We start with a minibinder of 63 residues, which sets three strands and a helix against its target, a DUF3558 domain-containing protein from Goodfellowiella coeruleoviolacea.

Here is the binder: MPDARLRIRYIKLYPGSYYLEAEFEDGGRRITIYVLVTDDDDDDEDEARRRAARILARVLREL

And here is the target: MVTFPPAGTTLDRYYKNKAQYPAFEESEVANYPAANFDITDAKHGQCSTIVGVAKDAVFIVQASAGSDDPQYSTPCTLSAKAAEIVVNNLKGDR

The binder's third strand lays I31, I33 and V35 against target L78, V61 and F59, while its R29 forms a salt bridge with target D69. The binder's helix rests along the target helix that carries I85 and V86. From the first two strands, binder I11, Y14 and Y19 reach the target's N-terminal loop around F4, P5 and A7. Every structure here is a prediction, and every effect on binding is calculated, not measured.

Each design is made from the best one so far, which we'll call the incumbent. We begin with G28S, at a binder loop glycine that just grazes target G66. Computed binding is essentially unchanged. The model cannot place this design with confidence, so we can't say what the serine touches.

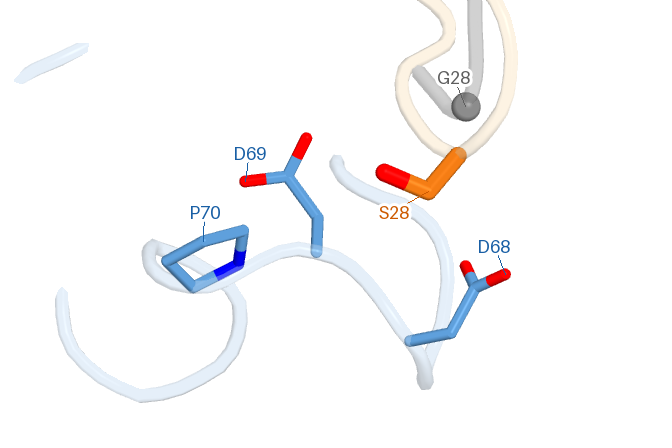
G28S is shown beside target D68, D69 and P70, with the old side chain gray, the new one orange and target residues blue. Dashes in these pictures mark polar contacts in a single prediction; only those that persist from model to model count as bonds in the text.

Y34S trims a third-strand tyrosine that lightly brushes target T3, I60 and Q62. The design scores level with the incumbent, and the tyrosine stays. There is no reliable pose to inspect, but the ring seems to contribute little at this stage.

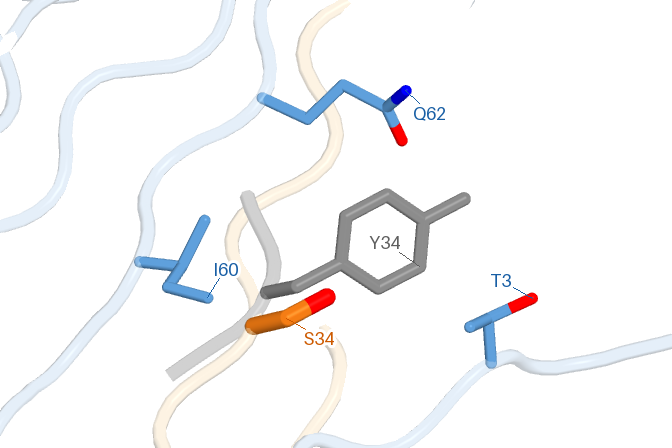
Y34S is shown with target T3, I60 and Q62.

Back in the loop, G28N puts asparagine in place of the glycine beside target G66. Again computed binding holds steady. The asparagine makes a backbone hydrogen bond with G66, a bond that needs no particular side chain, and we keep the starting design.

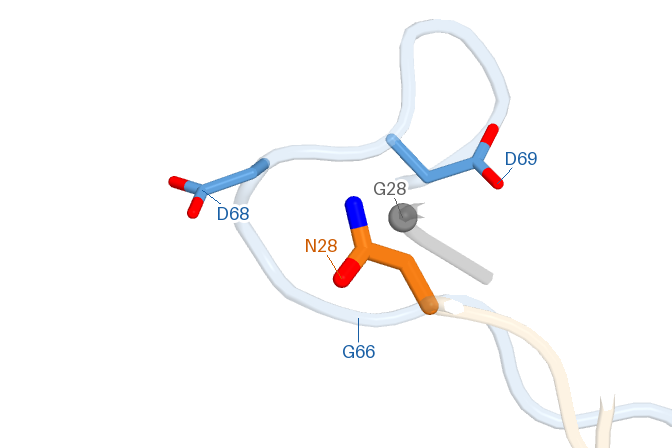
G28N appears beside target G66, D68 and D69.

On the first strand, Y14M replaces a tyrosine that lies against target A7. This one ties with the incumbent too, and is set aside. Where the methionine sits is uncertain, though the result suggests that an aromatic ring is dispensable here.

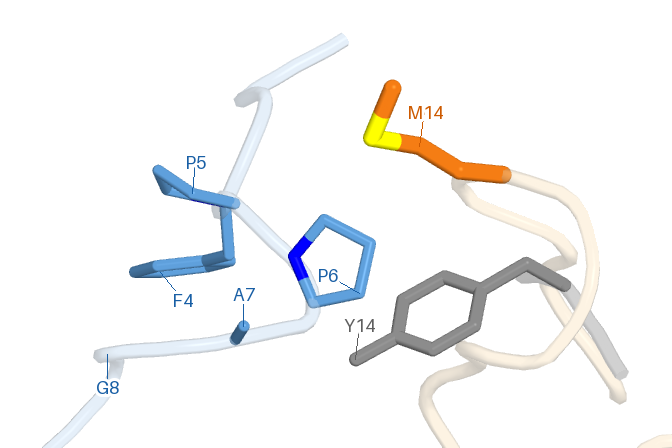
Y14M is shown along target residues F4 through G8.

Now V35M, which lengthens a third-strand side chain resting on target F59. Computed binding goes up, and this becomes the incumbent. The methionine keeps F59 and also reaches target L90, while binder Y14 loses target A7 and binder I33 loses target V61. A longer, more flexible side chain probably fits the hydrophobic space between the target's strand and helix better than valine does.

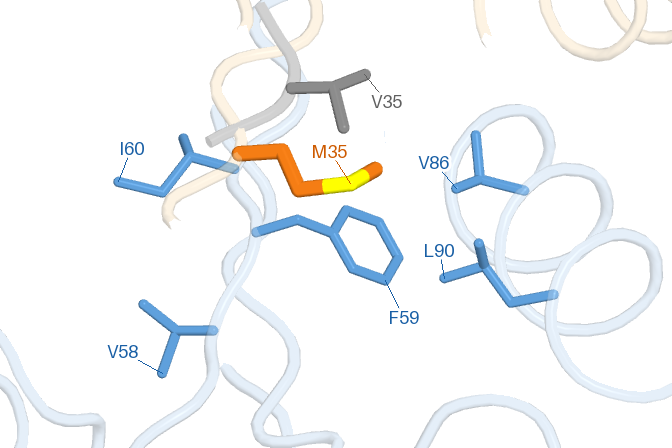
V35M is shown among target V58, F59, I60, V86 and L90.

With M35 in place, we move next door to L36Y. The leucine only skims target A7, G8 and V58. The design scores below the incumbent. A bulky ring might crowd the target's N-terminal loop, but without a trustworthy pose that remains a guess.

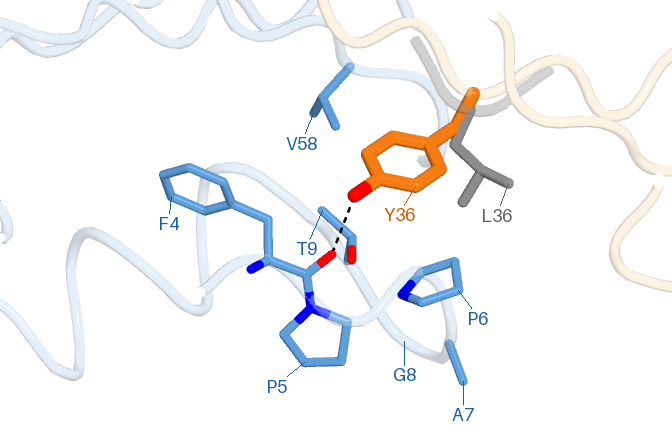
L36Y appears with target residues F4 through T9 and V58.

R29I changes a third-strand arginine that now makes a salt bridge with target D69, donates a hydrogen bond to target Q71 and leans on target L78. Computed binding goes down. The new contacts are unresolved, but an isoleucine side chain offers neither charge nor hydrogen bonds, which is the likely cost.

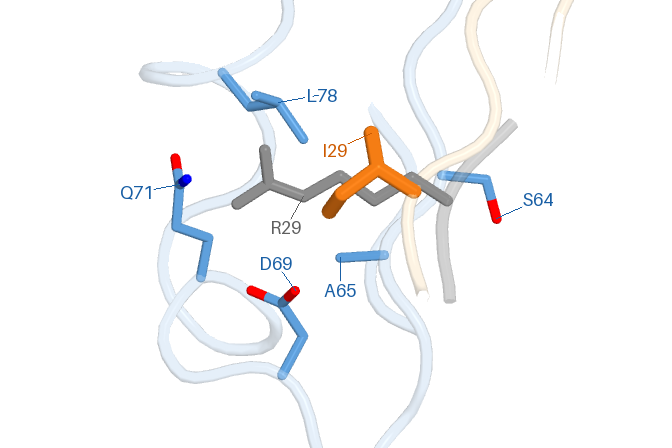
R29I is shown near target D69, Q71 and L78.

On the binder's helix, R54I replaces an arginine that has only a glancing contact with target D93 in the incumbent. This design scores lower. The isoleucine finds no lasting partner, although elsewhere binder Y14 and I33 regain target A7 and V61, and binder R58 meets target R94. Perhaps losing a positive charge near D93 outweighs those gains.

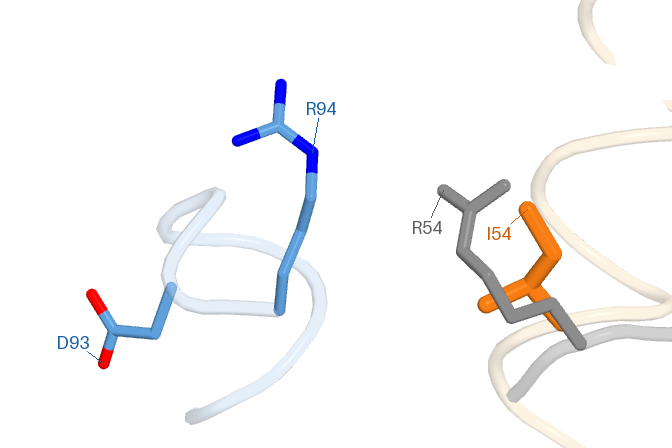
R54I is shown with target D93 and R94.

R29N puts a short, neutral, polar side chain where arginine engages target D69, Q71 and L78. Computed binding falls steeply, and no dependable pose emerges. Since both isoleucine and asparagine lose ground, this position seems to call for arginine's combination of reach and positive charge.

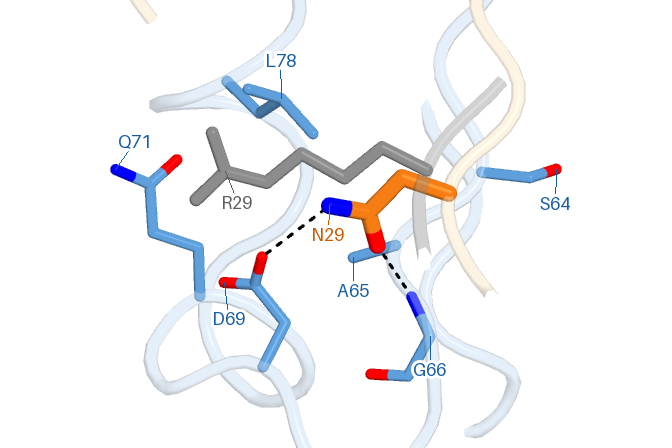
R29N appears near target D69, Q71 and L78.

Next is Y34T. In this incumbent, the tyrosine lies against target I60 and shares a backbone hydrogen bond with it. The design scores below the incumbent, and its geometry is uncertain. Serine made no difference here earlier, when the tyrosine hardly met the target, so the ring may matter more once it is seated on I60.

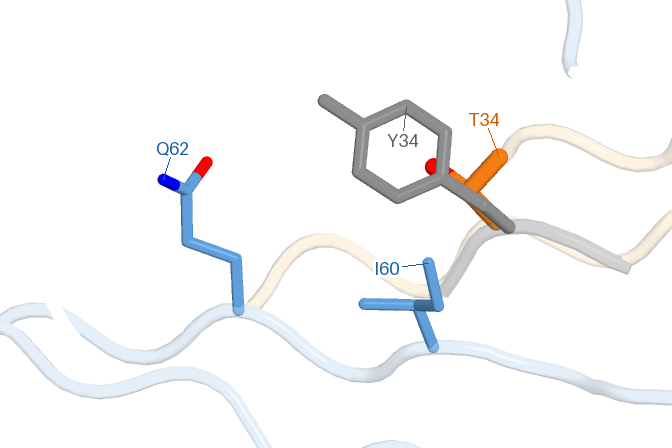
Y34T is shown beside target I60 and Q62.

Two residues back along the strand, T32V exchanges a hydroxyl for a methyl group. The threonine's contact is a backbone hydrogen bond with target Q62. The design scores above the incumbent and takes its place, so we now carry V32 and M35. The backbone bond persists, binder L63 picks up target I85, and binder M35 lets go of target L90. The local contact doesn't explain the gain, but valine favors strand geometry and may steady this strand against the target's.

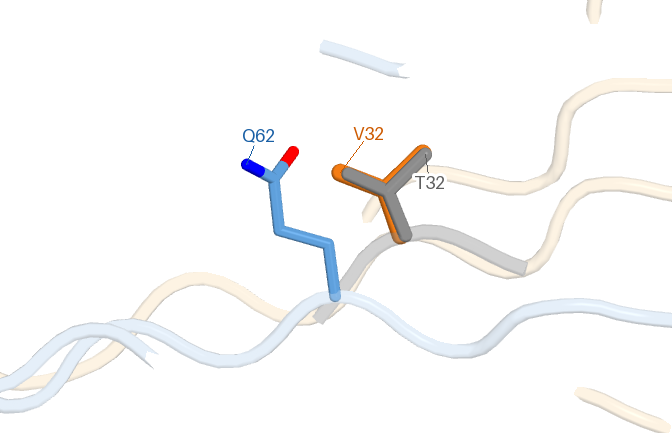
T32V is shown with target Q62.

L36P brings proline into the third strand, at a leucine now in faint contact with target V58. Computed binding drops sharply. The proline does nestle against target V58 and F59, but binder L63 loses target I85. Proline has no amide hydrogen and restricts the backbone, so it plausibly distorts the strand by more than the new packing can repay.

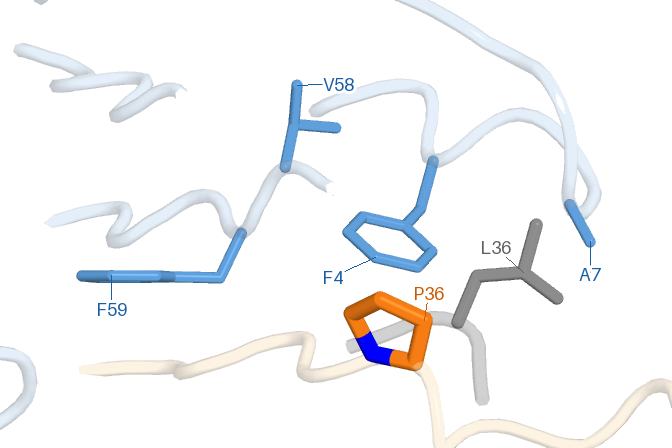
L36P appears with target F4, A7, V58 and F59.

G28S comes up again, this time with the glycine making a backbone hydrogen bond to target G66. The design scores far below the incumbent. Yet the serine keeps that bond and adds another to target D69, and binder R58 gains target I85, so the contacts don't account for the loss. Serine and asparagine were both tolerated in the starting design; possibly the loop now takes a shape that suits glycine better.

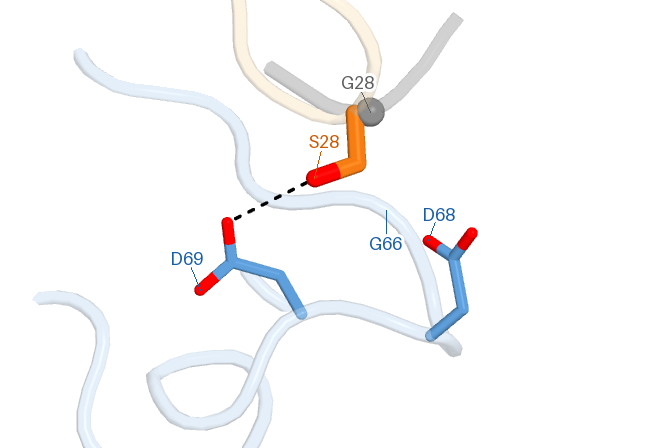
G28S is shown beside target G66, D68 and D69.

E23D shortens an acidic side chain on the second strand, one with no consistent target contact. Computed binding stays about where it was, and the incumbent remains. The aspartate is just as disengaged, while binder L36 gains target A7 and binder L63 loses target I85. Keeping the same charge away from the interface presumably disturbs little.

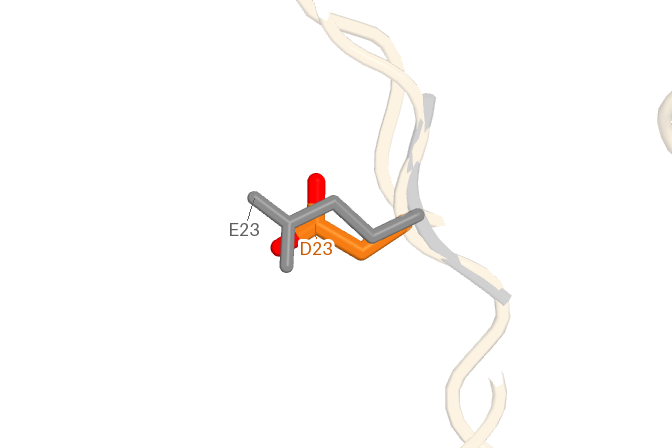
E23D is shown with no target residue close enough to draw.

A57R puts a long, charged side chain on the helix, at an alanine that makes no regular contact with the target. The design scores below the incumbent. The arginine doesn't engage the target either, so the effect is probably indirect, perhaps repulsion within an already arginine-rich helix.

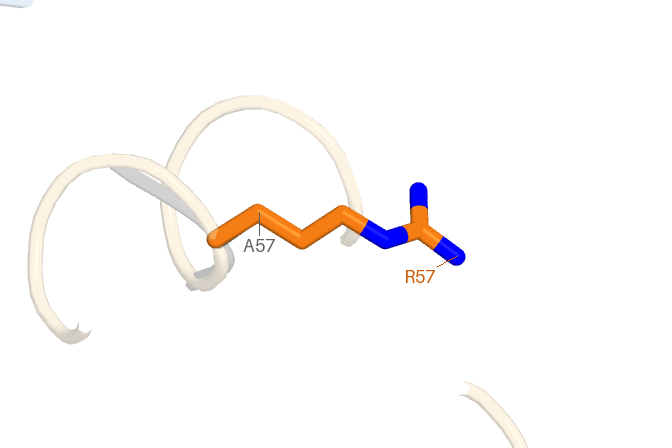
A57R appears with no target residue near enough to include.

L13I moves the branch point of a first-strand side chain that also lacks a stable target partner. Computed binding goes down. The isoleucine gains no partner, and the contacts offer no explanation; the change of shape might affect the binder's own packing.

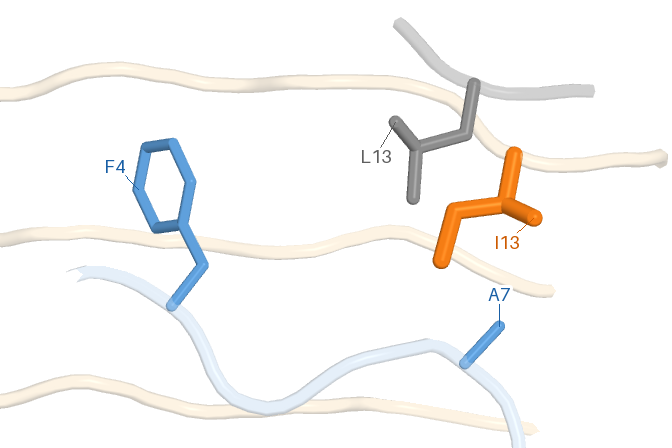
L13I is shown with target F4 and A7.

I31L makes the opposite swap on the third strand, where isoleucine sits against target A63 and L78. This design scores far lower. The leucine keeps A63 but trades L78 for target A82. Elsewhere, binder R29 gains a hydrogen bond to target Q71, and binder L36 a backbone bond to target V58. Those additions apparently cannot make up for the hold on L78, or for isoleucine's stronger preference for a strand.

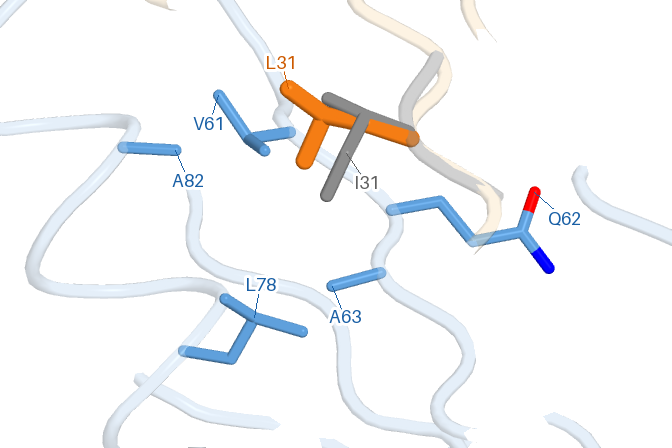
I31L is shown among target V61, Q62, A63, L78 and A82.

I33D places a carboxylate on the same face of the strand, where isoleucine touches target V86. Computed binding goes down by a wide margin. The model settles on no convincing arrangement, but the likely trouble is that a charge must shed its water to face a hydrophobic surface.

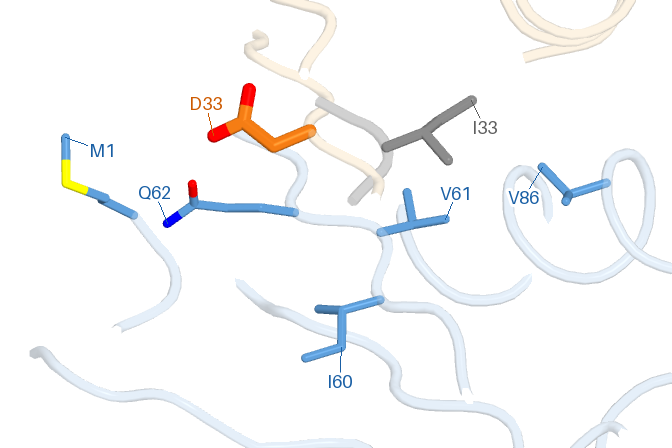
I33D is laid onto the earlier design's pose, with target M1, I60, V61, Q62 and V86.

On the second strand, Y19H substitutes a smaller ring for the tyrosine lying against target F4. Computed binding rises, and the mutation is kept. The histidine still meets F4, while binder L36 gains target A7 and binder R58 gains target I85. The smaller ring may preserve the aromatic contact while letting the binder settle more closely elsewhere.

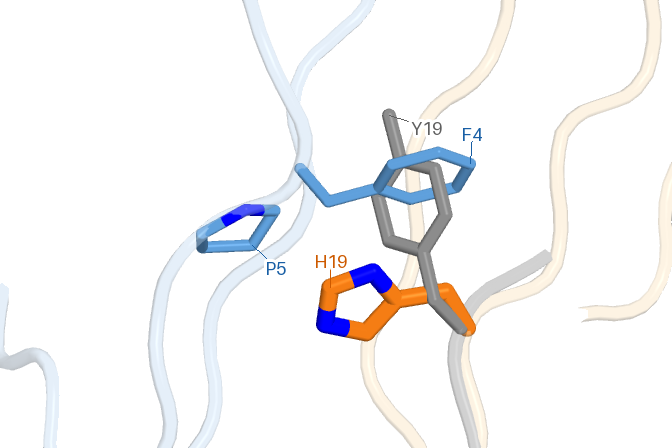
Y19H is shown beside target F4 and P5.

That gives us the best design overall. It carries Y19H, T32V and V35M and scores far above the start, with an interface predicted at moderate confidence.

Here is its sequence: MPDARLRIRYIKLYPGSYHLEAEFEDGGRRIVIYMLVTDDDDDDEDEARRRAARILARVLREL

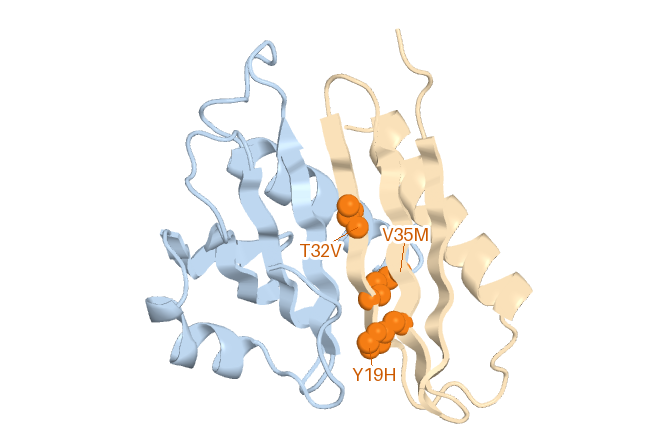
The whole final complex shows the target in pale blue and the binder in pale orange, with side chains that differ from the start as orange spheres.

So what does this target want? The predictions favor a binder strand that pairs with the target's own, with backbone hydrogen bonds from binder R30, V32 and Y34 to target S64, Q62 and I60, extended by binder G28 to target G66. Along this stretch they prefer arginine at 29 for target D69, isoleucine at 31 for target A63 and L78, valine over threonine at 32, and a hydrophobic side chain at 33 for target V86. Tyrosine at 34 and leucine at 36 cover part of the target's N-terminal loop. Methionine is preferred to valine at 35, although the contacts it first made are no longer evident in the final model.

Two patches flank that strand. Binder I11, H19 and E21 gather around target F4, with histidine favored over tyrosine at 19. Binder I55, R58, V59, E62 and L63 cover the target helix around I85, though no mutation tests those positions.

The predictions argue against proline or tyrosine at binder position 36, a negative charge at 33, leucine at 31, and giving up the arginine at 29 or 54. They also disfavor isoleucine at 13 and arginine at 57, despite the lack of steady target contact. And once the binder's loop and strand are seated against target G66 and I60, they favor keeping glycine at 28 and the aromatic ring at 34, even though both looked replaceable at the start.